The target is UPF0125 protein PO78_655, from Pseudomonadota.

Target sequence: MKISVSYAHPDKPAWMRLEVDEGCTLRAAIERSGILGRYEDIDLERNKVGIFGKIKALDTVLAEGDRVEIYQPIVIDPKTAPRRKRTGGDGAAEAEGPGGG

Starting nanobody, numbered sequentially along its chain: EVQLVESGGGLVQPGGSLTLSCAASGFTFSDYVMAWYRQAPGKKRELVAGINPDGETIYMDSVKGRFTISRDNAKNSVYLQMNSLRAEDTAVYYCARLVLIDEIGTHKPDSWGQGTLVTVSS

The two are predicted to dock like this:
């Protein structure tokens, strides 16, 4: 299936098209694209990722025509800083970007 | 010959809105990624927003939710709607044509307009 990957780099943005197998995850698509080798500033543990402008988990399964987007690294604002309980393997900080209470 | 002509800059109060326009000529506009960059005093020129031939957009986080890039291929024009303006948005805004520079999909500006000044001040 065909998808696209984009990155809003402040100097050299990227838009690319990929063909991936059905069942491909958001993480796998980004890794297969080669974009991580081109942009060493991308860290999937820090950069938020999404599909059509909506933030999604890295294990999200892609659909035909999905537009995968890599956003800027997570910015820690004192008002939105996560609590000190960020120890688990489930990967999400308690203070997620959108809608975090 | 590639020409990009920006318009719509000006003085605006914080919280205000402006629409920038860029008229393009000298190339097949619908084939190219177009973008807005800005340069604040003492800073390097940086991406604000980009839009590819299919209308897919990217935004730097500092403007996401406040700015909207759009294009009209029939008019060879790209636009930047700027809402909820802040003092930190003060800059010269440049329209740019981007070109593909590798197999991965990396783009870089190869042509610039002369810029239009946006000043956000009370």
């Amino acid at each position: 299936m065909k998808i696209s990957v984009s990155y809003a780099h402040p100097d050299k943005p990227a838009w690319m098209r990929l063909e991936v197998d059905e069942g491909c995850t958001l993480r796998a698509a980004i890794e297969r694209s080669g974009i991580l080798g081109r942009y060493e500033d991308i860290d999937l543990e820090r950069n938020k990722v999404g599909i059509f402008g909506k933030i999604k988990a890295l294990d999200t399964v892609l659909a035909e025509g999905d537009r995968v987007e890599i956003y800027q690294p997570i910015v820690i604002d004192p008002k939105t800083a996560p609590r000190r309980k960020r120890t688990g393997g489930d990967g999400a900080a308690e203070a997620e970007g959108p809608g975090g209470g | 010959e590639v020409q990009l002509v920006e318009s719509g800059g000006g003085l605006v109060q914080p919280g205000g809105s402006l629409t920038l326009s860029c008229a393009a000529s000298g190339f097949t506009f619908s084939d190219y990624v177009m973008a807005w960059y800005r340069q604040a005093p003492g800073k390097k020129r940086e991406l604000v927003a980009g839009i590819n031939p299919d209308g897919e957009t990217i935004y730097m986080d500092s403007v996401k939710g406040r700015f909207t890039i759009s294009r009209d291929n029939a008019k060879n024009s790209v636009y930047l709607q700027m809402n909820s303006l802040r003092a930190e948005d003060t800059a010269v805004y440049y329209c740019a044509r981007l070109v593909l520079i590798d197999e991965i999909g990396t783009h870089k500006p190869d042509s610039w307009g002369q810029g239009t000044l946006v000043t956000v001040s009370s």

Every structure and outcome described here is a computational prediction rather than a measurement.

What happens on changing the binder's aspartate 102 to lysine, in CDR3?

Result: The variant ranks worse, so the starting design remains the incumbent. Asp102 packs against target Arg38 and forms a salt bridge with it, whereas the lysine variant cannot be placed reliably. Two neighbouring positive charges probably repel.

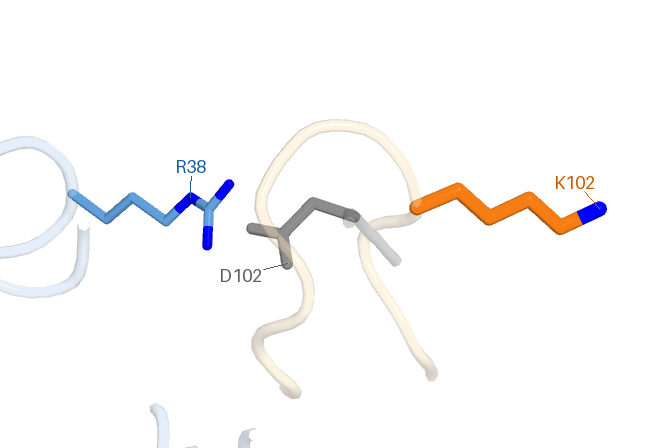
Aspartate 102 to lysine is shown near target Arg38, with the old side chain gray, the new one orange and target residues blue. In every panel, a dashed line is a polar contact in that particular model; the discussion ignores those that don't recur across predictions.

How does the binder fare with proline 53 to aspartate in CDR2, plus isoleucine 104 to valine and threonine 106 to isoleucine in CDR3?

Result: The ranking is about level, and the incumbent stays. Asp53 only grazes target Arg17. Val104 keeps target Met16 but trades Ile35 for Arg38. Ile106 also reaches target Arg38, while giving up threonine's hydrogen bond to Tyr39, and binder Asp102 stops packing against that arginine. Gains and losses may cancel.

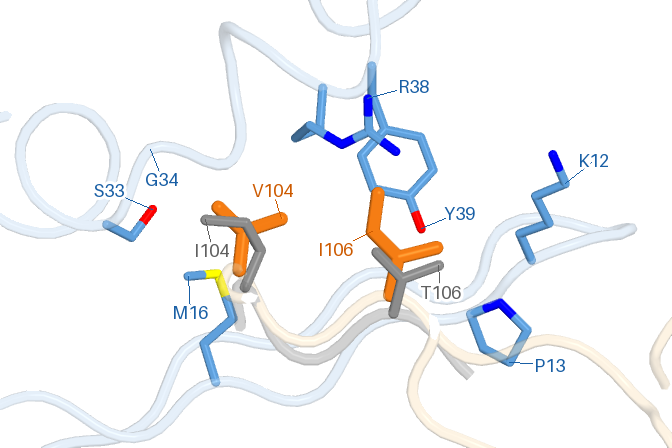
Threonine 106 to isoleucine and isoleucine 104 to valine appear with target Met16, Arg38 and Tyr39.

What about aspartate 102 to leucine?

Result: Predicted binding is weaker. Leucine is similar in size but cannot form the salt bridge to target Arg38, and no dependable pose emerges. Together with the lysine trial, this suggests that the negative charge itself matters.

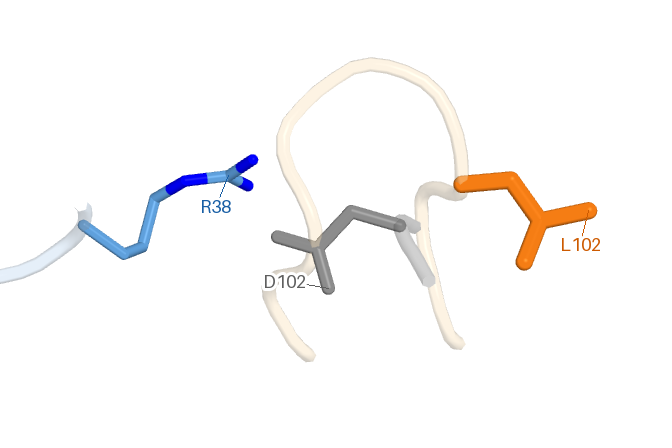
Aspartate 102 to leucine is overlaid on the earlier pose beside target Arg38.

What follows from combining proline 53 to aspartate with glutamate 103 to aspartate and lysine 108 to proline in CDR3?

Result: This design ranks worse. Of the original residues, only Lys108 has a steady contact, with target Lys12. Proline might remove it or distort the loop, but the new pose is uncertain and no substitution can be singled out.

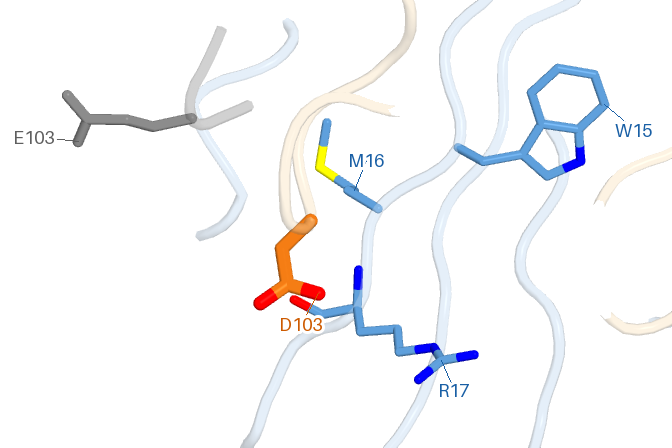
Glutamate 103 to aspartate is overlaid on the earlier pose near target Trp15, Met16 and Arg17.

What is the effect of asparagine 52 to serine and isoleucine 58 to glutamate in CDR2, with leucine 98 to glycine in CDR3?

Result: The modelled interface deteriorates. In the incumbent, Asn52 rests on target Trp15, Leu98 on target Pro13, and Ile58 on both plus target Ala8. The variant has no trustworthy placement, perhaps because smaller or charged side chains cover this largely nonpolar patch poorly.

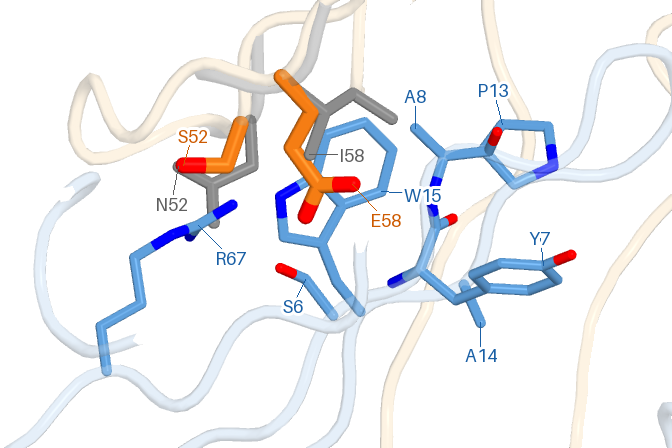
Isoleucine 58 to glutamate and asparagine 52 to serine are overlaid on the earlier pose near target Ala8, Pro13 and Trp15.

How does isoleucine 104 to glutamate compare?

Result: It ranks worse. Ile104 lies against the hydrophobic target residues Met16 and Ile35, where burying a carboxylate would probably be costly. The glutamate's own contacts cannot be assigned with confidence.

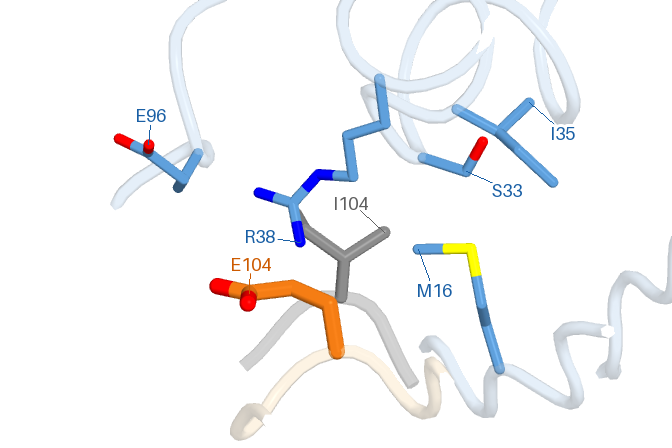
Isoleucine 104 to glutamate is shown with target Met16, Ile35 and Arg38.

What comes of aspartate 54 to glutamate and isoleucine 58 to glutamate in CDR2, with glycine 105 to lysine in CDR3?

Result: Weaker binding is predicted. The incumbent's Asp54 forms a salt bridge with target Arg17, its Ile58 covers the nonpolar patch, and its Gly105 shares a backbone hydrogen bond with target Trp15. A longer acid, a buried charge or crowding near that bond could each explain why the variant finds no clear pose.

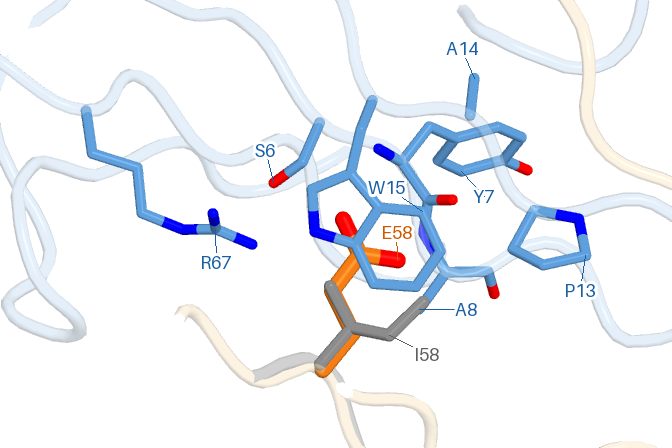
Isoleucine 58 to glutamate is overlaid on the earlier pose beside target Ala8, Pro13 and Trp15.

What if proline 53 to aspartate and threonine 106 to isoleucine accompany histidine 107 to tyrosine in CDR3?

Result: The design ranks far better and becomes the incumbent. Tyr107 keeps histidine's backbone hydrogen bond to target Pro13 and adds packing against Trp15. Ile106 lies against target Arg38 and Tyr39, without threonine's hydrogen bond or Lys12 contact, while Asp53 has no steady partner. Elsewhere, binder Glu56 gains a backbone hydrogen bond to target Trp15, and binder Ile101 meets target Lys12. The substitutions at 53 and 106 brought no gain alongside Val104, which points toward the tyrosine without isolating it.

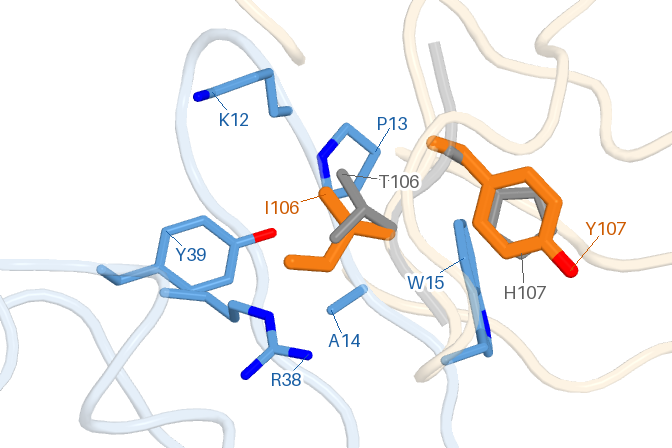
Threonine 106 to isoleucine and histidine 107 to tyrosine appear with target Pro13, Trp15, Arg38 and Tyr39.

What does glutamate 56 to isoleucine do in CDR2?

Result: The modelled interface improves, and the substitution is carried forward. Ile56 retains the backbone hydrogen bond to target Trp15 and now packs against that residue too, while binder Ile104 regains contact with target Ile35. A branched hydrocarbon plausibly suits the indole ring better than a carboxylate does.

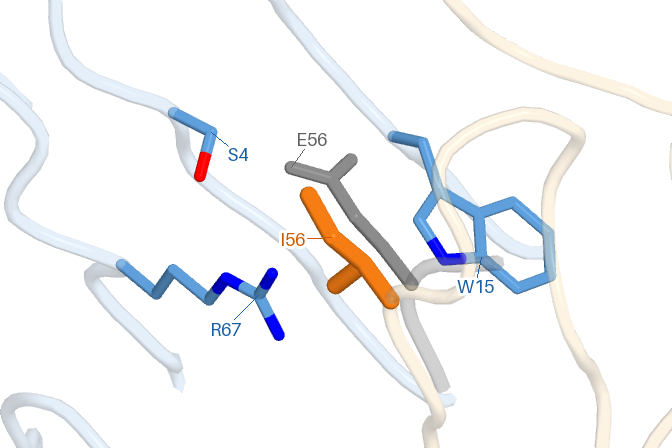
Glutamate 56 to isoleucine is shown with target Ser4, Trp15 and Arg67.

How does the incumbent respond to tyrosine 107 to glycine?

Result: Predicted binding is far weaker. The ring that rests on target Trp15 is gone, and the pose becomes uncertain. Glycine can in principle still bond to the backbone of target Pro13, so lost packing or added flexibility is the likelier cause.

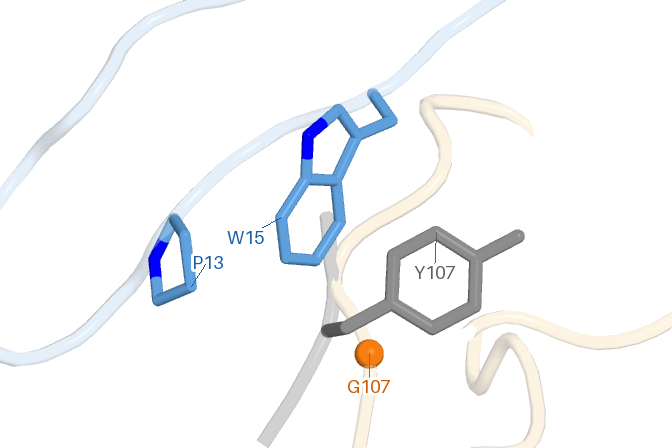
Tyrosine 107 to glycine is shown beside target Pro13 and Trp15.

Where does isoleucine 104 to tryptophan rank?

Result: It ranks far worse. Trp104 keeps target Arg38 and gains packing and a hydrogen bond at the Gly34 backbone, but leaves Met16 and Ile35. Binder framework residue Leu47 loses its contact with target Ala8 and its backbone bond to Pro10, and binder Leu98 parts from target Pro13. The bulky ring appears to shift the whole binder.

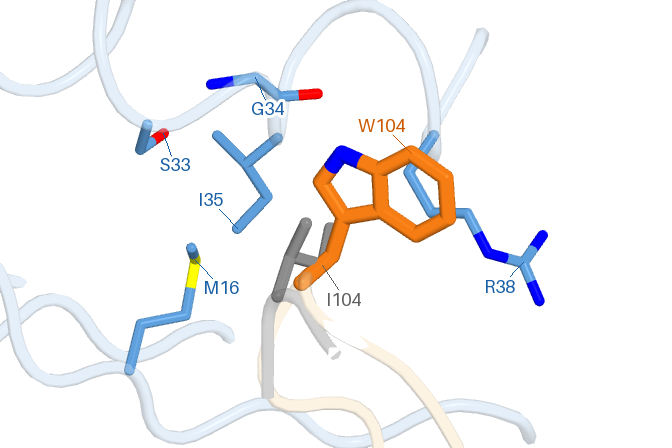
Isoleucine 104 to tryptophan appears near target Met16, Gly34 and Arg38, with the old binder laid onto the new pose.

What happens with isoleucine 58 to leucine, valine 99 to isoleucine in CDR3, and tyrosine 107 to glycine?

Result: The modelled interface deteriorates sharply. Leu58 keeps isoleucine's contacts and adds target Ser6, and position 99 still has no steady partner. Gly107 holds the backbone bond to target Pro13 but loses Trp15. Binder Leu47, Leu98 and Asp102 also shed packing. Given its effect alone, the glycine could be enough to explain the decline.

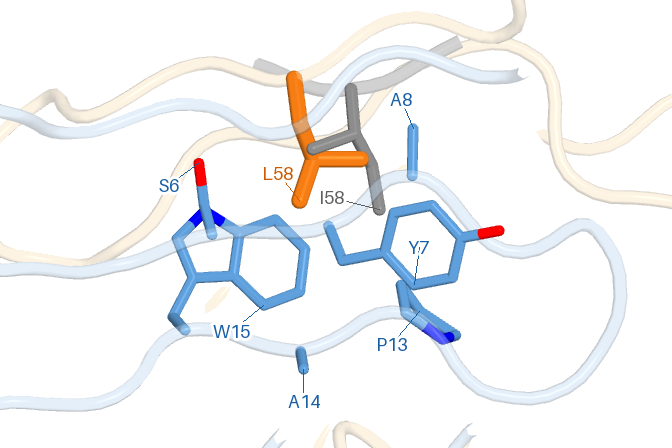
Isoleucine 58 to leucine is shown with target Ser6, Ala8, Pro13 and Trp15.

How do isoleucine 56 to glutamate, isoleucine 58 to methionine and tyrosine 107 to alanine fare together?

Result: Much weaker binding is predicted. Met58 adds target Tyr7 to the existing contacts, but Glu56 merely brushes the target, Ala107 keeps only its backbone bond, and binder Ile104 loses target Ile35. Uncovering target Trp15 at both 56 and 107 is a likely cause.

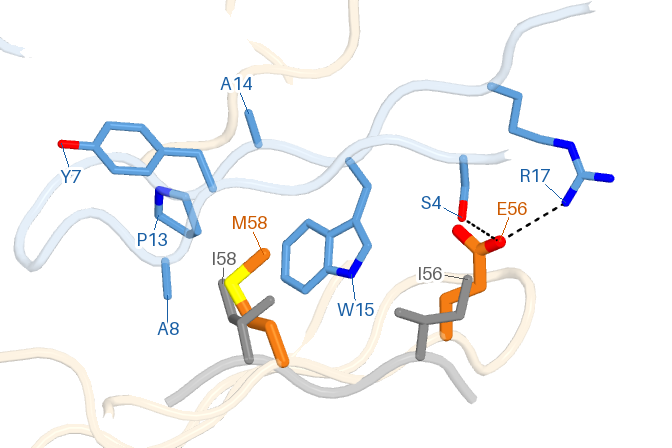
Isoleucine 58 to methionine and isoleucine 56 to glutamate appear with target Ser4, Tyr7 and Trp15.

What about isoleucine 104 to glycine?

Result: The variant ranks worse. Isoleucine's packing against target Met16, Ile35 and Arg38 gives way to glancing contacts. Binder Ile106 now reaches target Met16, apparently without making up for the missing side chain.

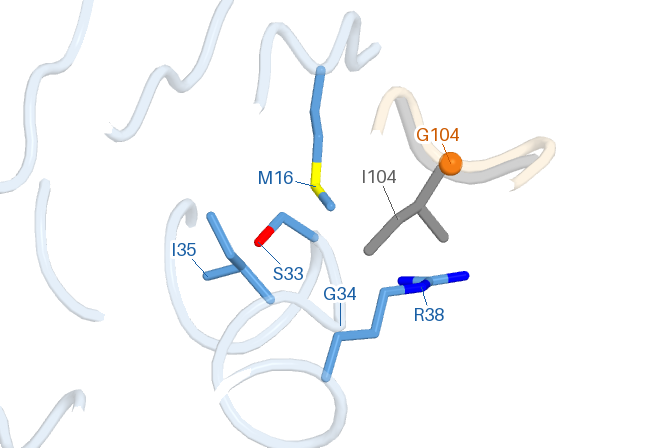
Isoleucine 104 to glycine is shown near target Met16, Ile35 and Arg38.

What follows from valine 33 to proline in CDR1, isoleucine 58 to valine and tyrosine 107 to phenylalanine?

Result: Predicted binding is stronger, making this the incumbent. Pro33 touches target Trp15 as valine did. Phe107 preserves both the packing on target Trp15 and the bond to Pro13, suggesting that tyrosine's hydroxyl is dispensable. Val58 keeps target Ala8 and Trp15, although both it and binder Leu98 lose Pro13. These contacts do not explain the gain.

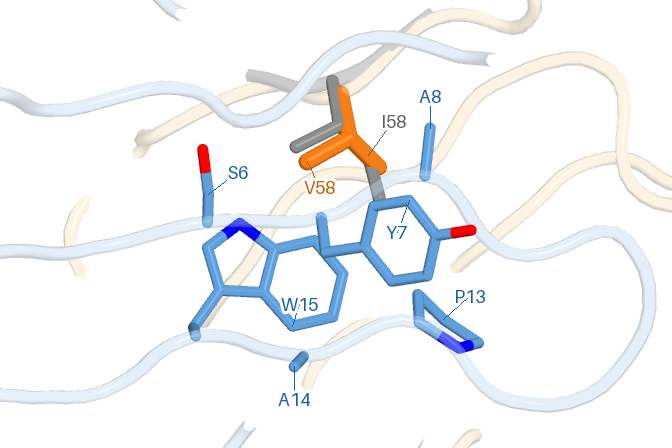
Isoleucine 58 to valine is shown with target Ala8, Pro13 and Trp15.

What is the effect of tyrosine 59 to methionine in CDR2, aspartate 102 to isoleucine and phenylalanine 107 to glycine?

Result: This combination ranks far worse. Tyr59 only skims target Ala8, so removing the salt bridge to target Arg38 and the ring against Trp15 probably matters more. The variant's placement is too uncertain to tell.

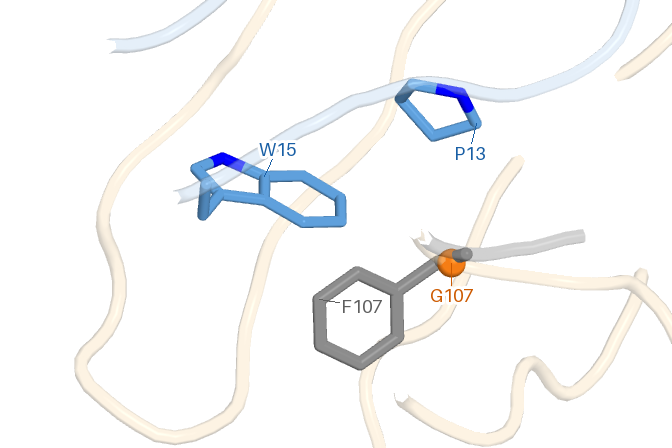
Phenylalanine 107 to glycine is shown beside target Pro13 and Trp15.

What comes of isoleucine 101 to serine, isoleucine 104 to aspartate and phenylalanine 107 to leucine, all in CDR3?

Result: The modelled interface deteriorates greatly. The incumbent's Ile101 contacts target Lys12, its Ile104 target Met16 and Arg38, and its Phe107 target Pro13 and Trp15. No reliable pose remains, plausibly because the loop loses both hydrophobic and aromatic packing.

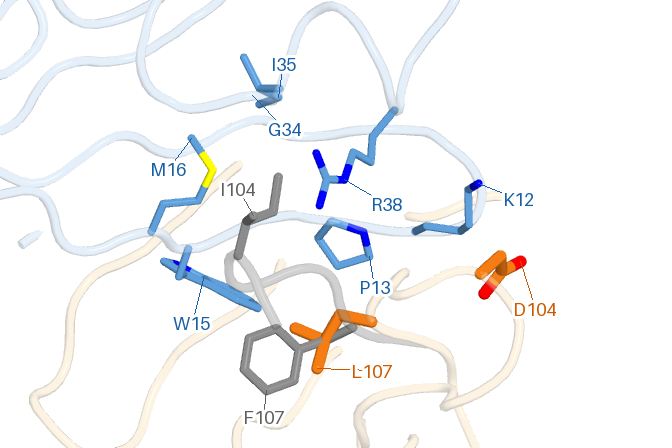
Phenylalanine 107 to leucine and isoleucine 104 to aspartate are overlaid on the earlier pose near target Trp15, Met16 and Arg38.

The best design overall ranks far better than the start and has a confidently predicted interface. It carries valine 33 to proline, proline 53 to aspartate, glutamate 56 to isoleucine, isoleucine 58 to valine, threonine 106 to isoleucine and histidine 107 to phenylalanine.

Final sequence: EVQLVESGGGLVQPGGSLTLSCAASGFTFSDYPMAWYRQAPGKKRELVAGINDDGITVYMDSVKGRFTISRDNAKNSVYLQMNSLRAEDTAVYYCARLVLIDEIGIFKPDSWGQGTLVTVSS

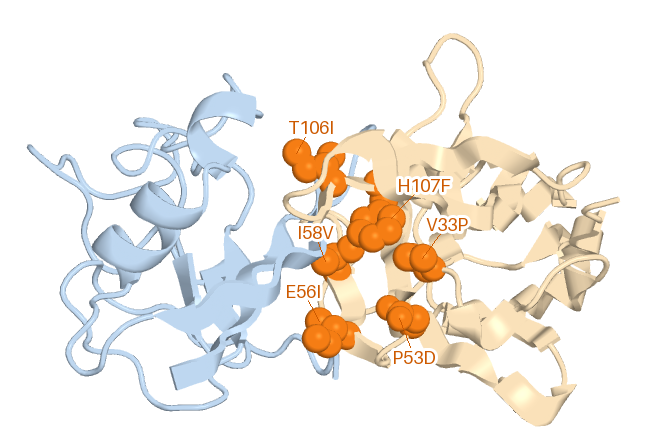
The whole final complex is shown with the target pale blue, the binder pale orange and side chains that differ from the start as orange spheres.

The predictions favor a binder that surrounds target Trp15 with nonpolar side chains: phenylalanine or tyrosine at 107, isoleucine at 56, and compact residues at 33 and 58. They also favor a medium-sized hydrophobic residue at 104 against target Met16, and aspartate at 102 opposite target Arg38. In the final model, binder Ile106 lies against target Arg38 and Tyr39, and binder Asp53 and Asp54 pair with target Arg17, though their separate contributions are untested. Backbone hydrogen bonds join binder Leu47, Gly105 and Phe107 to target Pro10, Trp15 and Pro13, respectively.

The predictions disfavor removing the ring at 107 or the acid at 102, and placing an acid, glycine or tryptophan at 104. Glutamate at 58 also looks unfavorable, although that evidence comes only from combined substitutions.